Student: The target is HypC, a hydrogenase maturation factor from Pseudomonadota. Its site consists mainly of strands, with adjoining loops and a little helix, and the binder is an antibody Fv.

Target sequence: MCLAIPARVVSVDSDEMAIVALEGIRKPVSTALLEEVAVGDYVLVHVGYALHKLSEEEAERTLQLMAEAGVLAEELEEMAGEPVVGTDA

Starting design: VH: QVQLVQSGAEVKKPGASVKVSCKGSGYTFTNNSIHWVRQAPGQRLEWIGEIYPYNGEQYYNQKFKGRVTLTVDISASTAYMELSSLRSEDTAVYYCARLVILDKFDIAFDVWGQGTLVTVSS VL: DVVMTQSPLSLPVTPGEPASISCRSSQSLLQSNGFTSLNWYLQKPGQSPQLLIYGVSNRFSGVPDRFSGSGSGTDFTLKISRVEAEDVGVYYCMQVTSTSFTFGQGTKVEIK

Folding the sequences together gives this model.
């Protein structure tokens, strides 16, 4: 259901939190499982946590494999947060 | 301590371009994105786009794509917004704002520039 | 695209009385991580917006405790328990998604 997805760290604000971006999607994540995170790092993200760092090559390869398997678009939508439509709003 | 200071008001004719600056101080400029928001008279606030100073990566509200260009000068801790092909409907106050993470997963604009009035008239 | 709708658009109040502002989104703002990024800003006359409430109900630093936020899903409320003269201005809710920021129309709060 929720696969881990590579993303690049684009912002760091406080201990153990960062903003990651992928394909124009931004998302705050906890970096509590990692010791050092800097802007420009690639990380593997799952359920709001950065699990570990990746090289740029590893991240690109993983994203390519997800696209070839036909799952990348779905995982991007999950990363972006799929809306629940309110019909009475 | 944290401040965003914008360039002064501009008066432009239709078809011209305007470039607004936003200088950040009191924090590490490359740690946060800078966002641009405008407010036309009698209209709601409208998000234009964002830029990540670290690498110059930018993302735009689709409404403005093709007419707006966001850039940064890291050495000057300054972000810029250029809007081209100006129309009278572009008359607005343009703000820059800093995005931060607050309490785990909440993000918000914690610091805003003072705003730059751009008036487009013939 | 998420549409944010505020009501009322104009809210005259008597100092010392409560005020309540509603904000409704066209889609649920609940994220898969259980969080909702719905913020409130106040734009006082002649000033830039300032952050009041983030994450539905959290007051930003320096914001008086007479301001409170609540809500979930698509329906959100900002309350001022006792309006003061310095509270006049336009209040905006803002939704934050991973790809966009959308503001409500604003609610003008004024004394009278």
């Amino acid at each position: 259901m929720c696969l881990a997805i590579p993303a690049r760290v684009v912002s760091v604000d406080s201990d153990e939190m960062a903003i990651v971006a992928l394909e124009g999607i931004r998302k705050p994540v906890s970096t509590a499982l990692l010791e050092e995170v800097a802007v420009g790092d690639y990380v593997l993200v799952h359920v709001g946590y950065a699990l570990h760092k990746l090289s740029e090559e590893e991240a690109e390869r993983t994203l390519q494999l997800m696209a070839e398997a036909g799952v990348l678009a779905e995982e991007l939508e999950e990363m972006a947060g799929e809306p629940v439509v309110g019909t009475d709003a | 301590q944290v401040q965003l200071v914008q360039s002064g008001a501009e008066v432009k004719k239709p078809g011209a371009s305007v470039k607004v600056s936003c200088k950040g101080s009191g924090y590490t400029f490359t740690n946060n994105s800078i966002h641009w928001v405008r407010q036309a008279p009698g209209q709601r606030l409208e998000w234009i786009g964002e830029i990540y100073p670290y690498n110059g990566e930018q993302y735009y509200n689709q409404k403005f794509k093709g007419r707006v260009t966001l850039t940064v000068d890291i050495s000057a801790s300054t972000a810029y917004m250029e809007l081209s092909s100006l129309r009278s409907e572009d008359t607005a106050v343009y703000y820059c704002a800093r995005l931060v993470i607050l309490d785990k997963f909440d993000i918000a604009f914690d610091v805003w520039g003072q705003g730059t009035l751009v008036t487009v008239s013939s | 695209d998420v549409v944010m709708t505020q009501s009322p658009l104009s809210l005259p109040v008597t100092p010392g009385e409560p005020a309540s502002i509603s904000c409704r989104s066209s889609q649920s703002l609940l994220q898969s991580n259980g969080f909702t990024s719905l913020n409130w800003y106040l734009q006082k006359p002649g000033q830039s917006p300032q952050l009041l409430i983030y994450g539905v109900s959290n007051r930003f630093s320096g914001v008086p405790d007479r301001f409170s936020g609540s809500g979930s899903g698509t329906d959100f409320t900002l309350k001022i328990s006792r309006v003061e003269a310095e509270d006049v201005g336009v209040y905006y809710c803002m939704q934050v998604t991973s790809t966009s920021f959308t503001f409500g129309q604003g609610t003008k709060v004024e004394i009278k």

Tutor: The structures and outcomes here all come from computational prediction, with no binding measurements behind them. Numbering is sequential along each chain, without an antibody scheme. Each design is made from, and compared with, the best so far, called the reference.

Student: In the model, do heavy-chain Asn31Tyr and Ile101Trp together tighten or loosen the complex?

Tutor: They loosen the modelled complex greatly. In the reference, Asn31 makes backbone hydrogen bonds with target Ser11 and Val12, while Ile101 rests against target Asp13, Met17, Ala18 and Ile19. The variant cannot be placed reliably. The larger rings may crowd the site, but neither can be blamed alone.

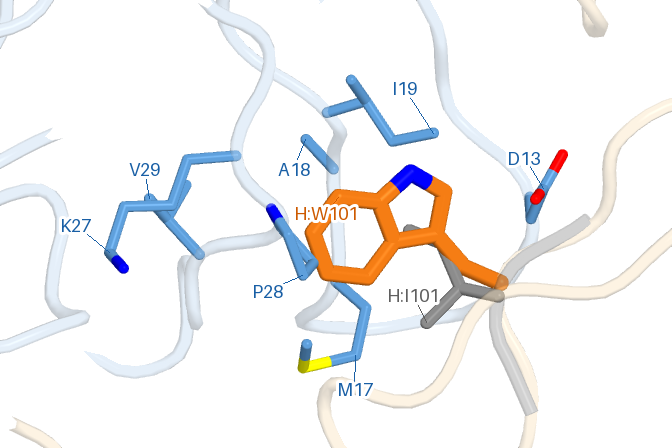
Heavy-chain Ile101Trp is overlaid on the earlier pose near target Asp13, Met17, Ile19 and Pro28, with the old side chain gray, the new one orange and the target blue. Here and below, any dashes link polar atoms that lie close in one sampled model; the description keeps to bonds found in a majority of the models.

Student: Will heavy-chain Tyr52Glu let the binder engage the target more strongly?

Tutor: No, less strongly, according to the prediction. Tyr52 lies against target Val10, and with glutamate no dependable arrangement emerges. A charged group is probably a poor replacement for a ring covering a nonpolar side chain.

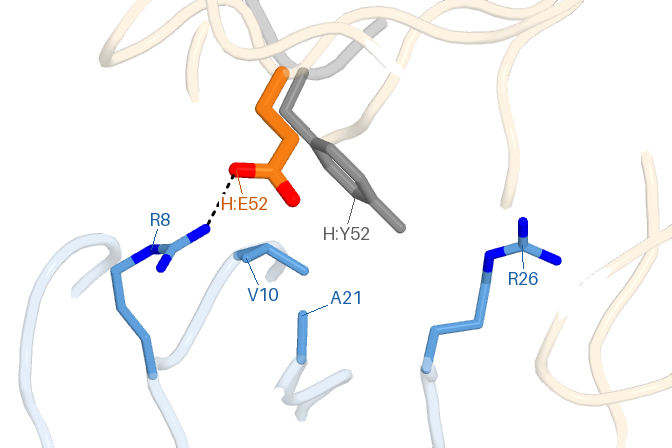
Heavy-chain Tyr52Glu is shown with target Arg8, Val10, Ala21 and Arg26.

Student: Does heavy-chain Asn32His improve affinity?

Tutor: Yes, predicted affinity improves, and this becomes the reference. Asn32 hydrogen-bonds to target Asp13, whereas histidine only grazes Ser11, Val12 and Asp13. Elsewhere, heavy-chain Lys104 gains a hydrogen bond to target Tyr49, heavy-chain Asn31 loses its bond to Ser11, and light-chain Gln27 leaves target Pro83. These mixed changes do not clearly explain the gain.

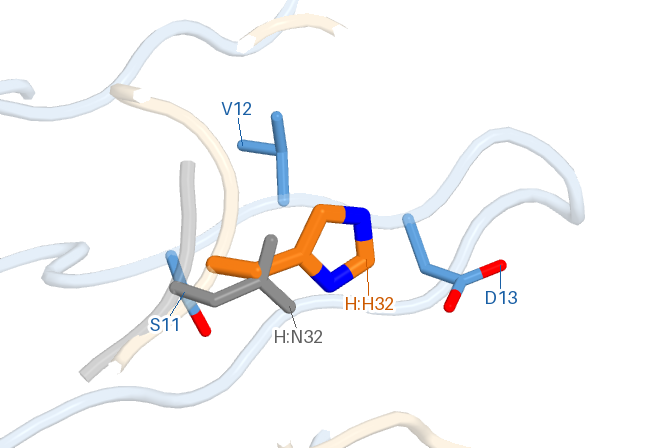
Heavy-chain Asn32His is shown with target Ser11, Val12 and Asp13.

Student: What is the expected binding outcome of light-chain Phe101Glu?

Tutor: Likely comparable to the reference, which stays. Both side chains merely brush target Arg26, so the ring seems to contribute little, and glutamate forms no salt bridge. The bond from heavy-chain Lys104 to target Tyr49 disappears without evident cost.

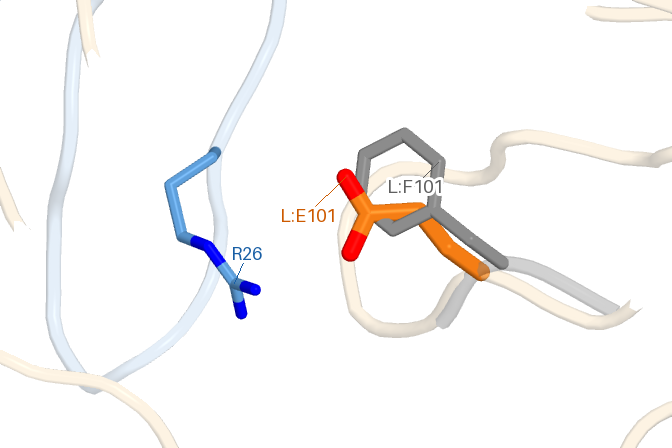
Light-chain Phe101Glu is shown with target Arg26.

Student: If we introduce heavy-chain Tyr52Val, should we expect the binder to improve?

Tutor: No, expect a steep decline. Tyrosine contacts target Val10 and Arg26 in this reference, and the valine design has no trustworthy pose. Nonpolar character alone seems insufficient here; the ring's reach and breadth probably matter.

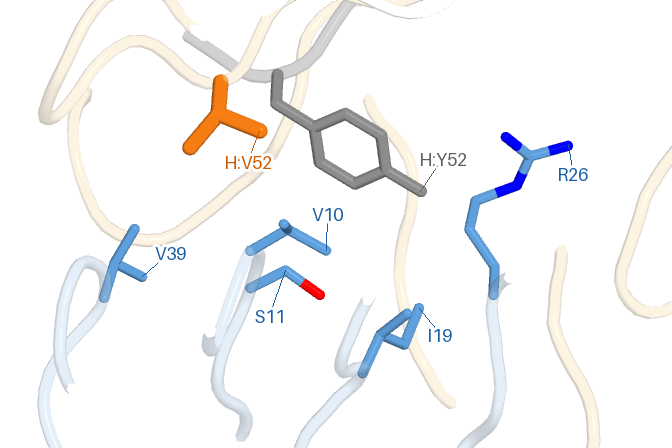
Heavy-chain Tyr52Val is shown with target Val10, Ile19 and Arg26.

Student: How should heavy-chain Ser33Ile with Gln58Ala affect complex formation?

Tutor: Complex formation is predicted to be favoured, and both enter the reference. Ser33 hardly reaches target Ser11, but isoleucine sits against Val10, Ser11 and Ile19. Heavy-chain Tyr52 and Leu99 also gain contacts with target Ala21 and Ile19 respectively, and Asn31 regains its bond to Ser11. Position 58 has no lasting target contact either way. Added nonpolar packing is the plausible reason, though the substitutions are not tested separately.

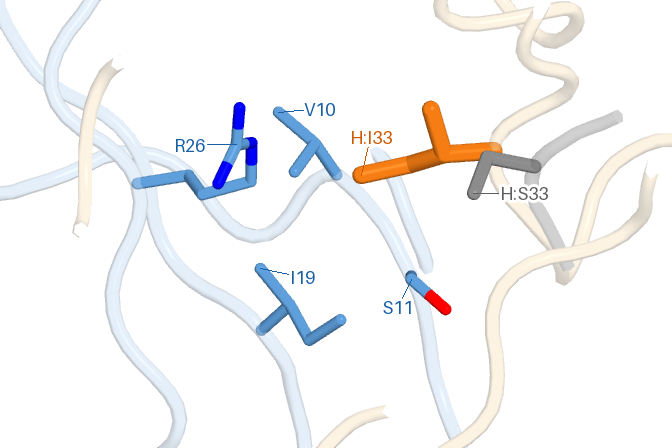
Heavy-chain Ser33Ile is shown with target Val10, Ser11, Ile19 and Arg26.

Student: Do heavy-chain Tyr52Glu and light-chain Ser98Ala tighten or loosen the modelled complex?

Tutor: They loosen it greatly in the model. Glu52 keeps contact with target Val10 and forms a salt bridge with Arg8, but loses Ala21, while heavy-chain Tyr54 loses its hydrogen bond to Arg8. Ala98 retains the backbone pairing with target Arg26 but lacks the hydroxyl that bonds to the backbones of Arg26, Met79 and Ala80. The new salt bridge apparently cannot repay these losses.

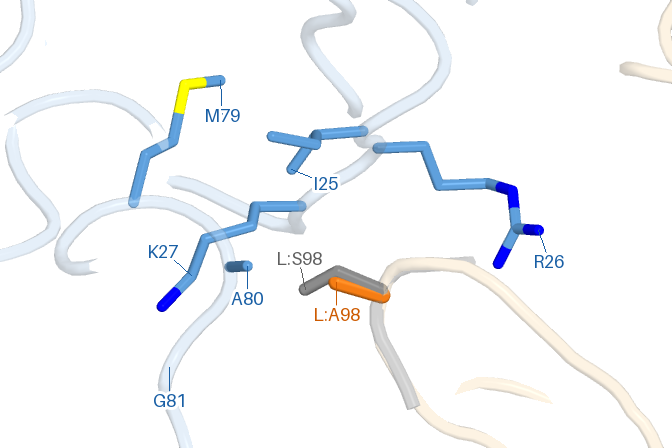
Light-chain Ser98Ala is shown with target Arg26, Met79 and Ala80.

Student: Will heavy-chain Glu57Tyr with Tyr59Lys make the binder engage more strongly?

Tutor: No, engagement is predicted to be far weaker. In the reference, Glu57 forms a salt bridge with target Arg8 and Tyr59 lies over target Gly24. The variant's placement is uncertain. Removing an acid and adding a base may be unfavourable beside this arginine-bearing surface.

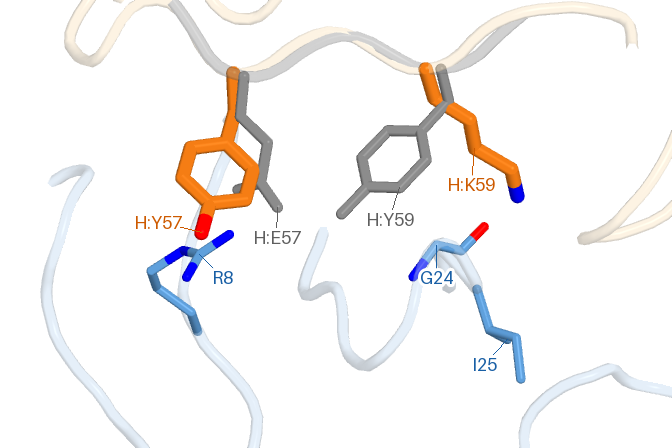
Heavy-chain Glu57Tyr and Tyr59Lys are overlaid on the earlier pose near target Arg8, Gly24 and Ile25.

Student: Do heavy-chain Val100Thr and Ile101Val improve affinity?

Tutor: No, predicted affinity is steady, so neither is kept. Thr100 turns a faint contact with target Asp13 into a hydrogen bond. Val101 adds a backbone bond to Asp13 and keeps target Met17, Ile19 and Pro28, but loses Ala18. The new bonds may do little more than replace bonds to water.

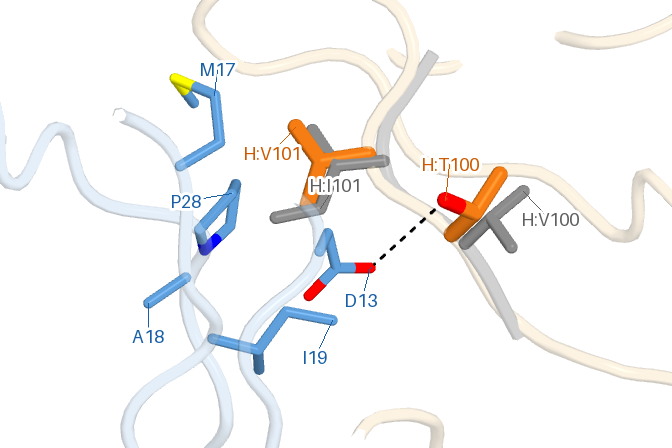
Heavy-chain Val100Thr and Ile101Val are shown with target Asp13, Met17, Ile19 and Pro28.

Student: What binding outcome is expected from heavy-chain Ile101Phe with Phe105Trp?

Tutor: Likely impaired relative to the reference. Phe101 keeps isoleucine's partners and adds target Asp13. Trp105 keeps target Met17, Pro28 and Val29 and adds Gly48. However, heavy-chain Ile33 loses target Val10. Perhaps the combined bulk disturbs the fit nearby; touching more residues need not mean fitting better.

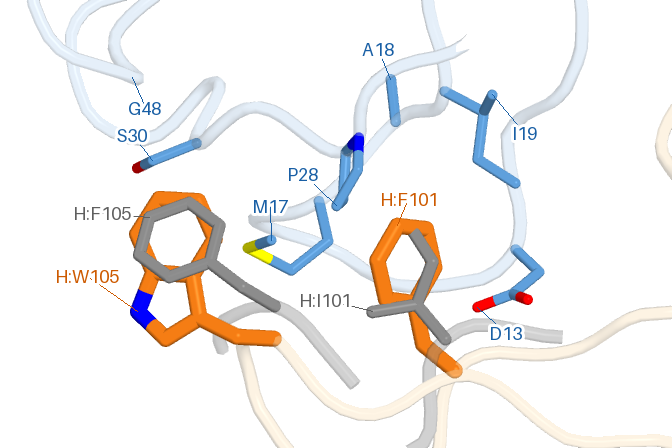
Heavy-chain Ile101Phe and Phe105Trp are shown with target Asp13, Met17, Ile19, Pro28 and Gly48.

Student: Should we expect improvement from heavy-chain Phe105Lys?

Tutor: No, expect no meaningful change, and the reference stands. The ring's packing against target Met17, Pro28 and Val29 gives way to a glancing contact with Pro28. The contacts do not explain this tolerance, though lysine might keep its charge in solvent.

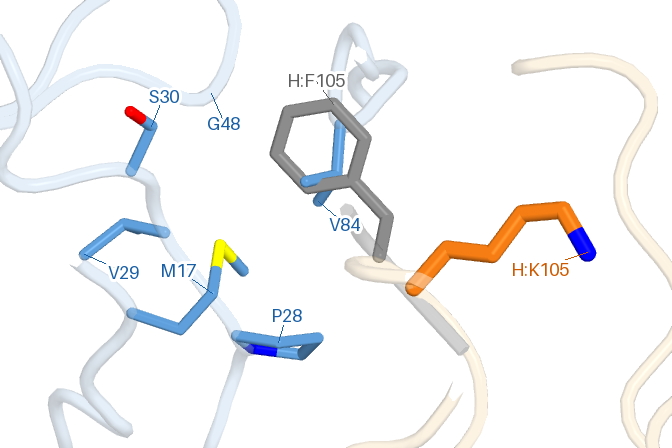
Heavy-chain Phe105Lys is shown with target Met17, Pro28 and Val29.

Student: What do heavy-chain Tyr52Asp and light-chain Ser98Met do to complex formation?

Tutor: It is predicted to be strongly disfavoured, with no reliable pose. Aspartate removes the ring covering target Val10 and Ala21, while methionine replaces a small hydroxyl bonded to the target backbone at Arg26, Met79 and Ala80. Either loss could contribute.

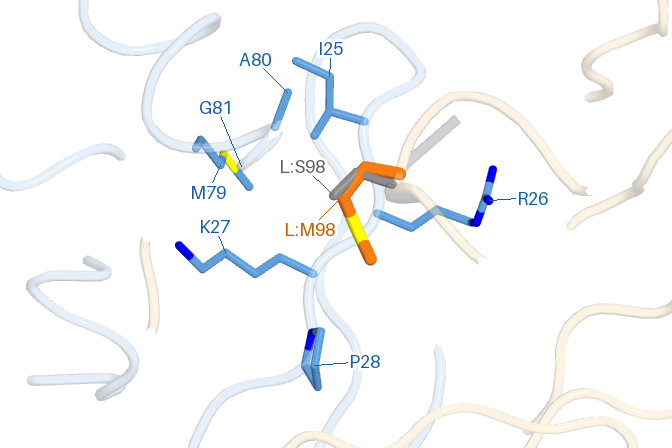
Light-chain Ser98Met is shown with target Arg26, Met79 and Ala80.

Student: Does heavy-chain Tyr59Phe tighten or loosen the complex in the model?

Tutor: Neither; the modelled complex is about as tight, and tyrosine stays. Both rings lie on target Gly24, suggesting that the hydroxyl is dispensable. The salt bridge from heavy-chain Glu57 to target Arg8 also drops out, so it may not be essential.

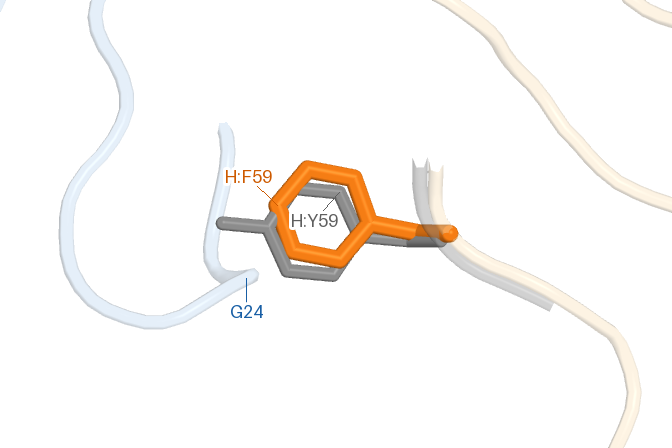
Heavy-chain Tyr59Phe is shown with target Gly24.

Student: Will heavy-chain Leu99Lys let the binder engage more strongly?

Tutor: No, far less strongly in the prediction. Leucine meets target Ile19, and the lysine design finds no convincing placement. Burying a charge against that nonpolar side chain is probably costly.

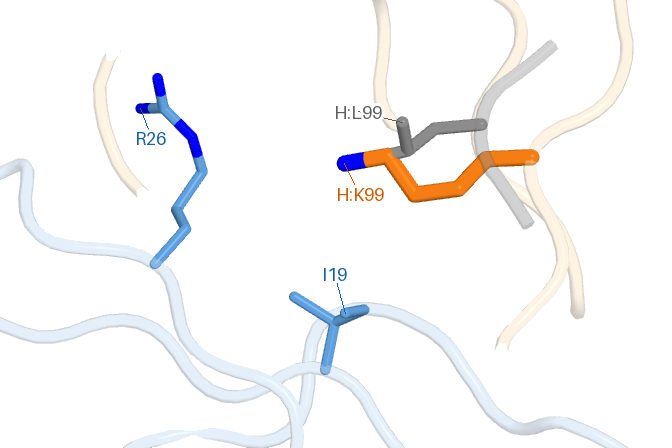
Heavy-chain Leu99Lys is shown with target Ile19 and Arg26.

Student: Does heavy-chain Glu50Trp with light-chain Phe101Tyr improve affinity?

Tutor: No, predicted affinity drops sharply. Both original residues touch target Arg26, with Glu50 forming a salt bridge, and the variant's pose is unresolved. Since light-chain position 101 tolerates glutamate, I suspect the exchange of Glu50's charge for a bulky ring, but this pair cannot establish that.

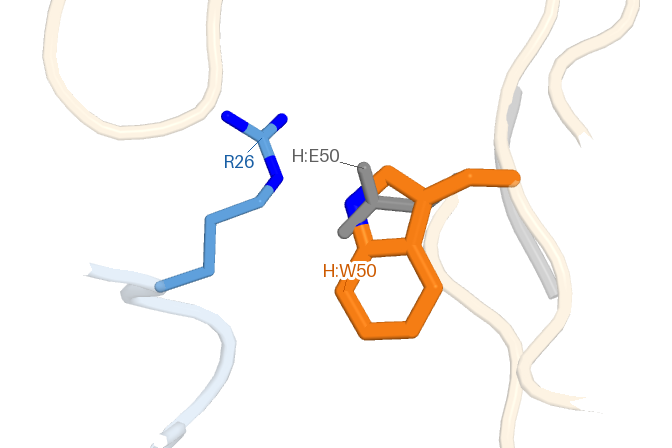
Heavy-chain Glu50Trp is overlaid on the earlier pose near target Arg26.

Student: What is the expected binding outcome of heavy-chain Tyr54Leu with Tyr59Asp?

Tutor: Likely much impaired relative to the reference. Tyr54 hydrogen-bonds to target Arg8 and spreads across Arg8, Val10, Val39 and Gly40; leucine retains only Val39. Asp59 still meets target Gly24, but offers a charge in place of a flat face. Losing either ring could matter.

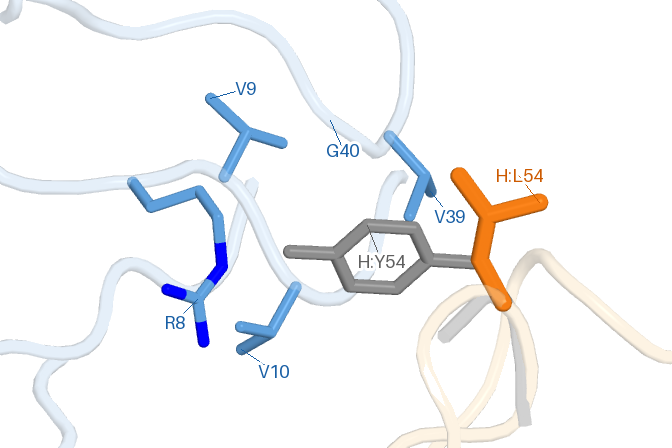
Heavy-chain Tyr54Leu is shown with target Arg8, Val10, Val39 and Gly40.

Student: If we introduce heavy-chain Ile107Leu and light-chain Phe101Val, should the binder improve?

Tutor: Yes, improvement is expected, and both join the reference. Leu107 keeps isoleucine's contact with target Pro28 and also reaches Ile19. Light-chain Val101 only skims target Arg26, against which phenylalanine rests. Leucine's different branching may suit this nonpolar patch, although the gain belongs to the pair.

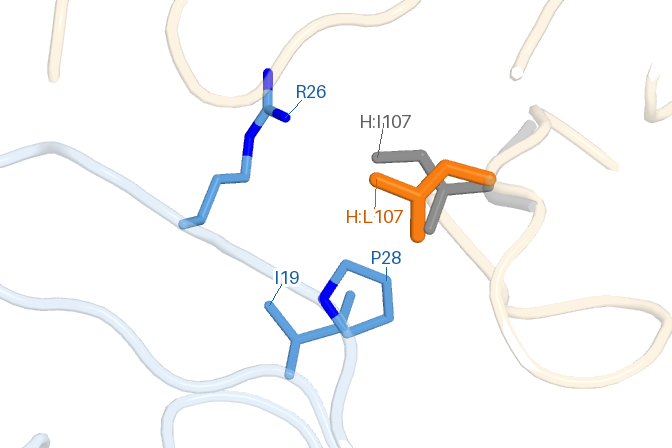
Heavy-chain Ile107Leu is shown with target Ile19, Arg26 and Pro28.

Student: Which design ranks best overall?

Tutor: That one, which is predicted to be far better than the start and has a confidently modelled interface. It carries heavy-chain Asn32His, Ser33Ile, Gln58Ala and Ile107Leu, plus light-chain Phe101Val.

Final design: VH: QVQLVQSGAEVKKPGASVKVSCKGSGYTFTNHIIHWVRQAPGQRLEWIGEIYPYNGEAYYNQKFKGRVTLTVDISASTAYMELSSLRSEDTAVYYCARLVILDKFDLAFDVWGQGTLVTVSS VL: DVVMTQSPLSLPVTPGEPASISCRSSQSLLQSNGFTSLNWYLQKPGQSPQLLIYGVSNRFSGVPDRFSGSGSGTDFTLKISRVEAEDVGVYYCMQVTSTSVTFGQGTKVEIK

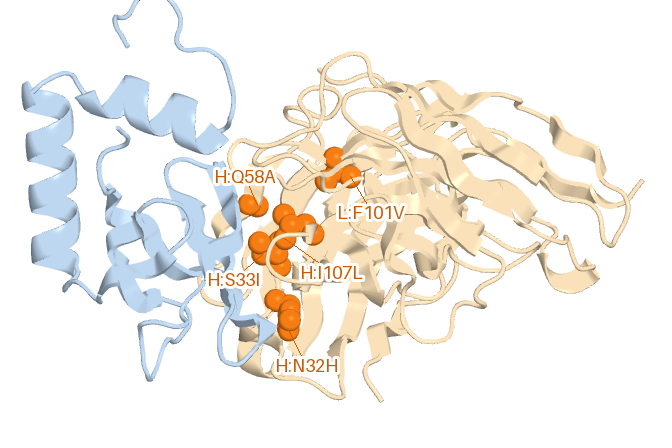
The whole final complex shows the target in pale blue and the binder in pale orange, with side chains that differ from the start as orange spheres.

Student: What does this target want from a binder?

Tutor: The predictions favour nonpolar cover over target Val10, Ile19 and Pro28, supplied by medium-sized aliphatic side chains at heavy-chain positions 33, 99, 101 and 107. They also favour tyrosine at heavy-chain position 52, where every design with a replacement fares worse, and histidine over asparagine at 32.

With less certainty, because the evidence comes from paired substitutions, they favour heavy-chain Glu50 opposite target Arg26, heavy-chain Tyr54 beside target Arg8, a ring at heavy-chain position 59 over target Gly24, and a small hydroxyl at light-chain position 98 for bonding to the target backbone. Heavy-chain position 105 and light-chain position 101 are more forgiving.

The predictions argue against charge at heavy-chain positions 52 and 99, and against shrinking Tyr52. Large rings at heavy-chain position 101 also look risky, though they appear only alongside other substitutions. An extra hydrogen bond or salt bridge is no guarantee of a predicted gain, especially when close packing is given up for it.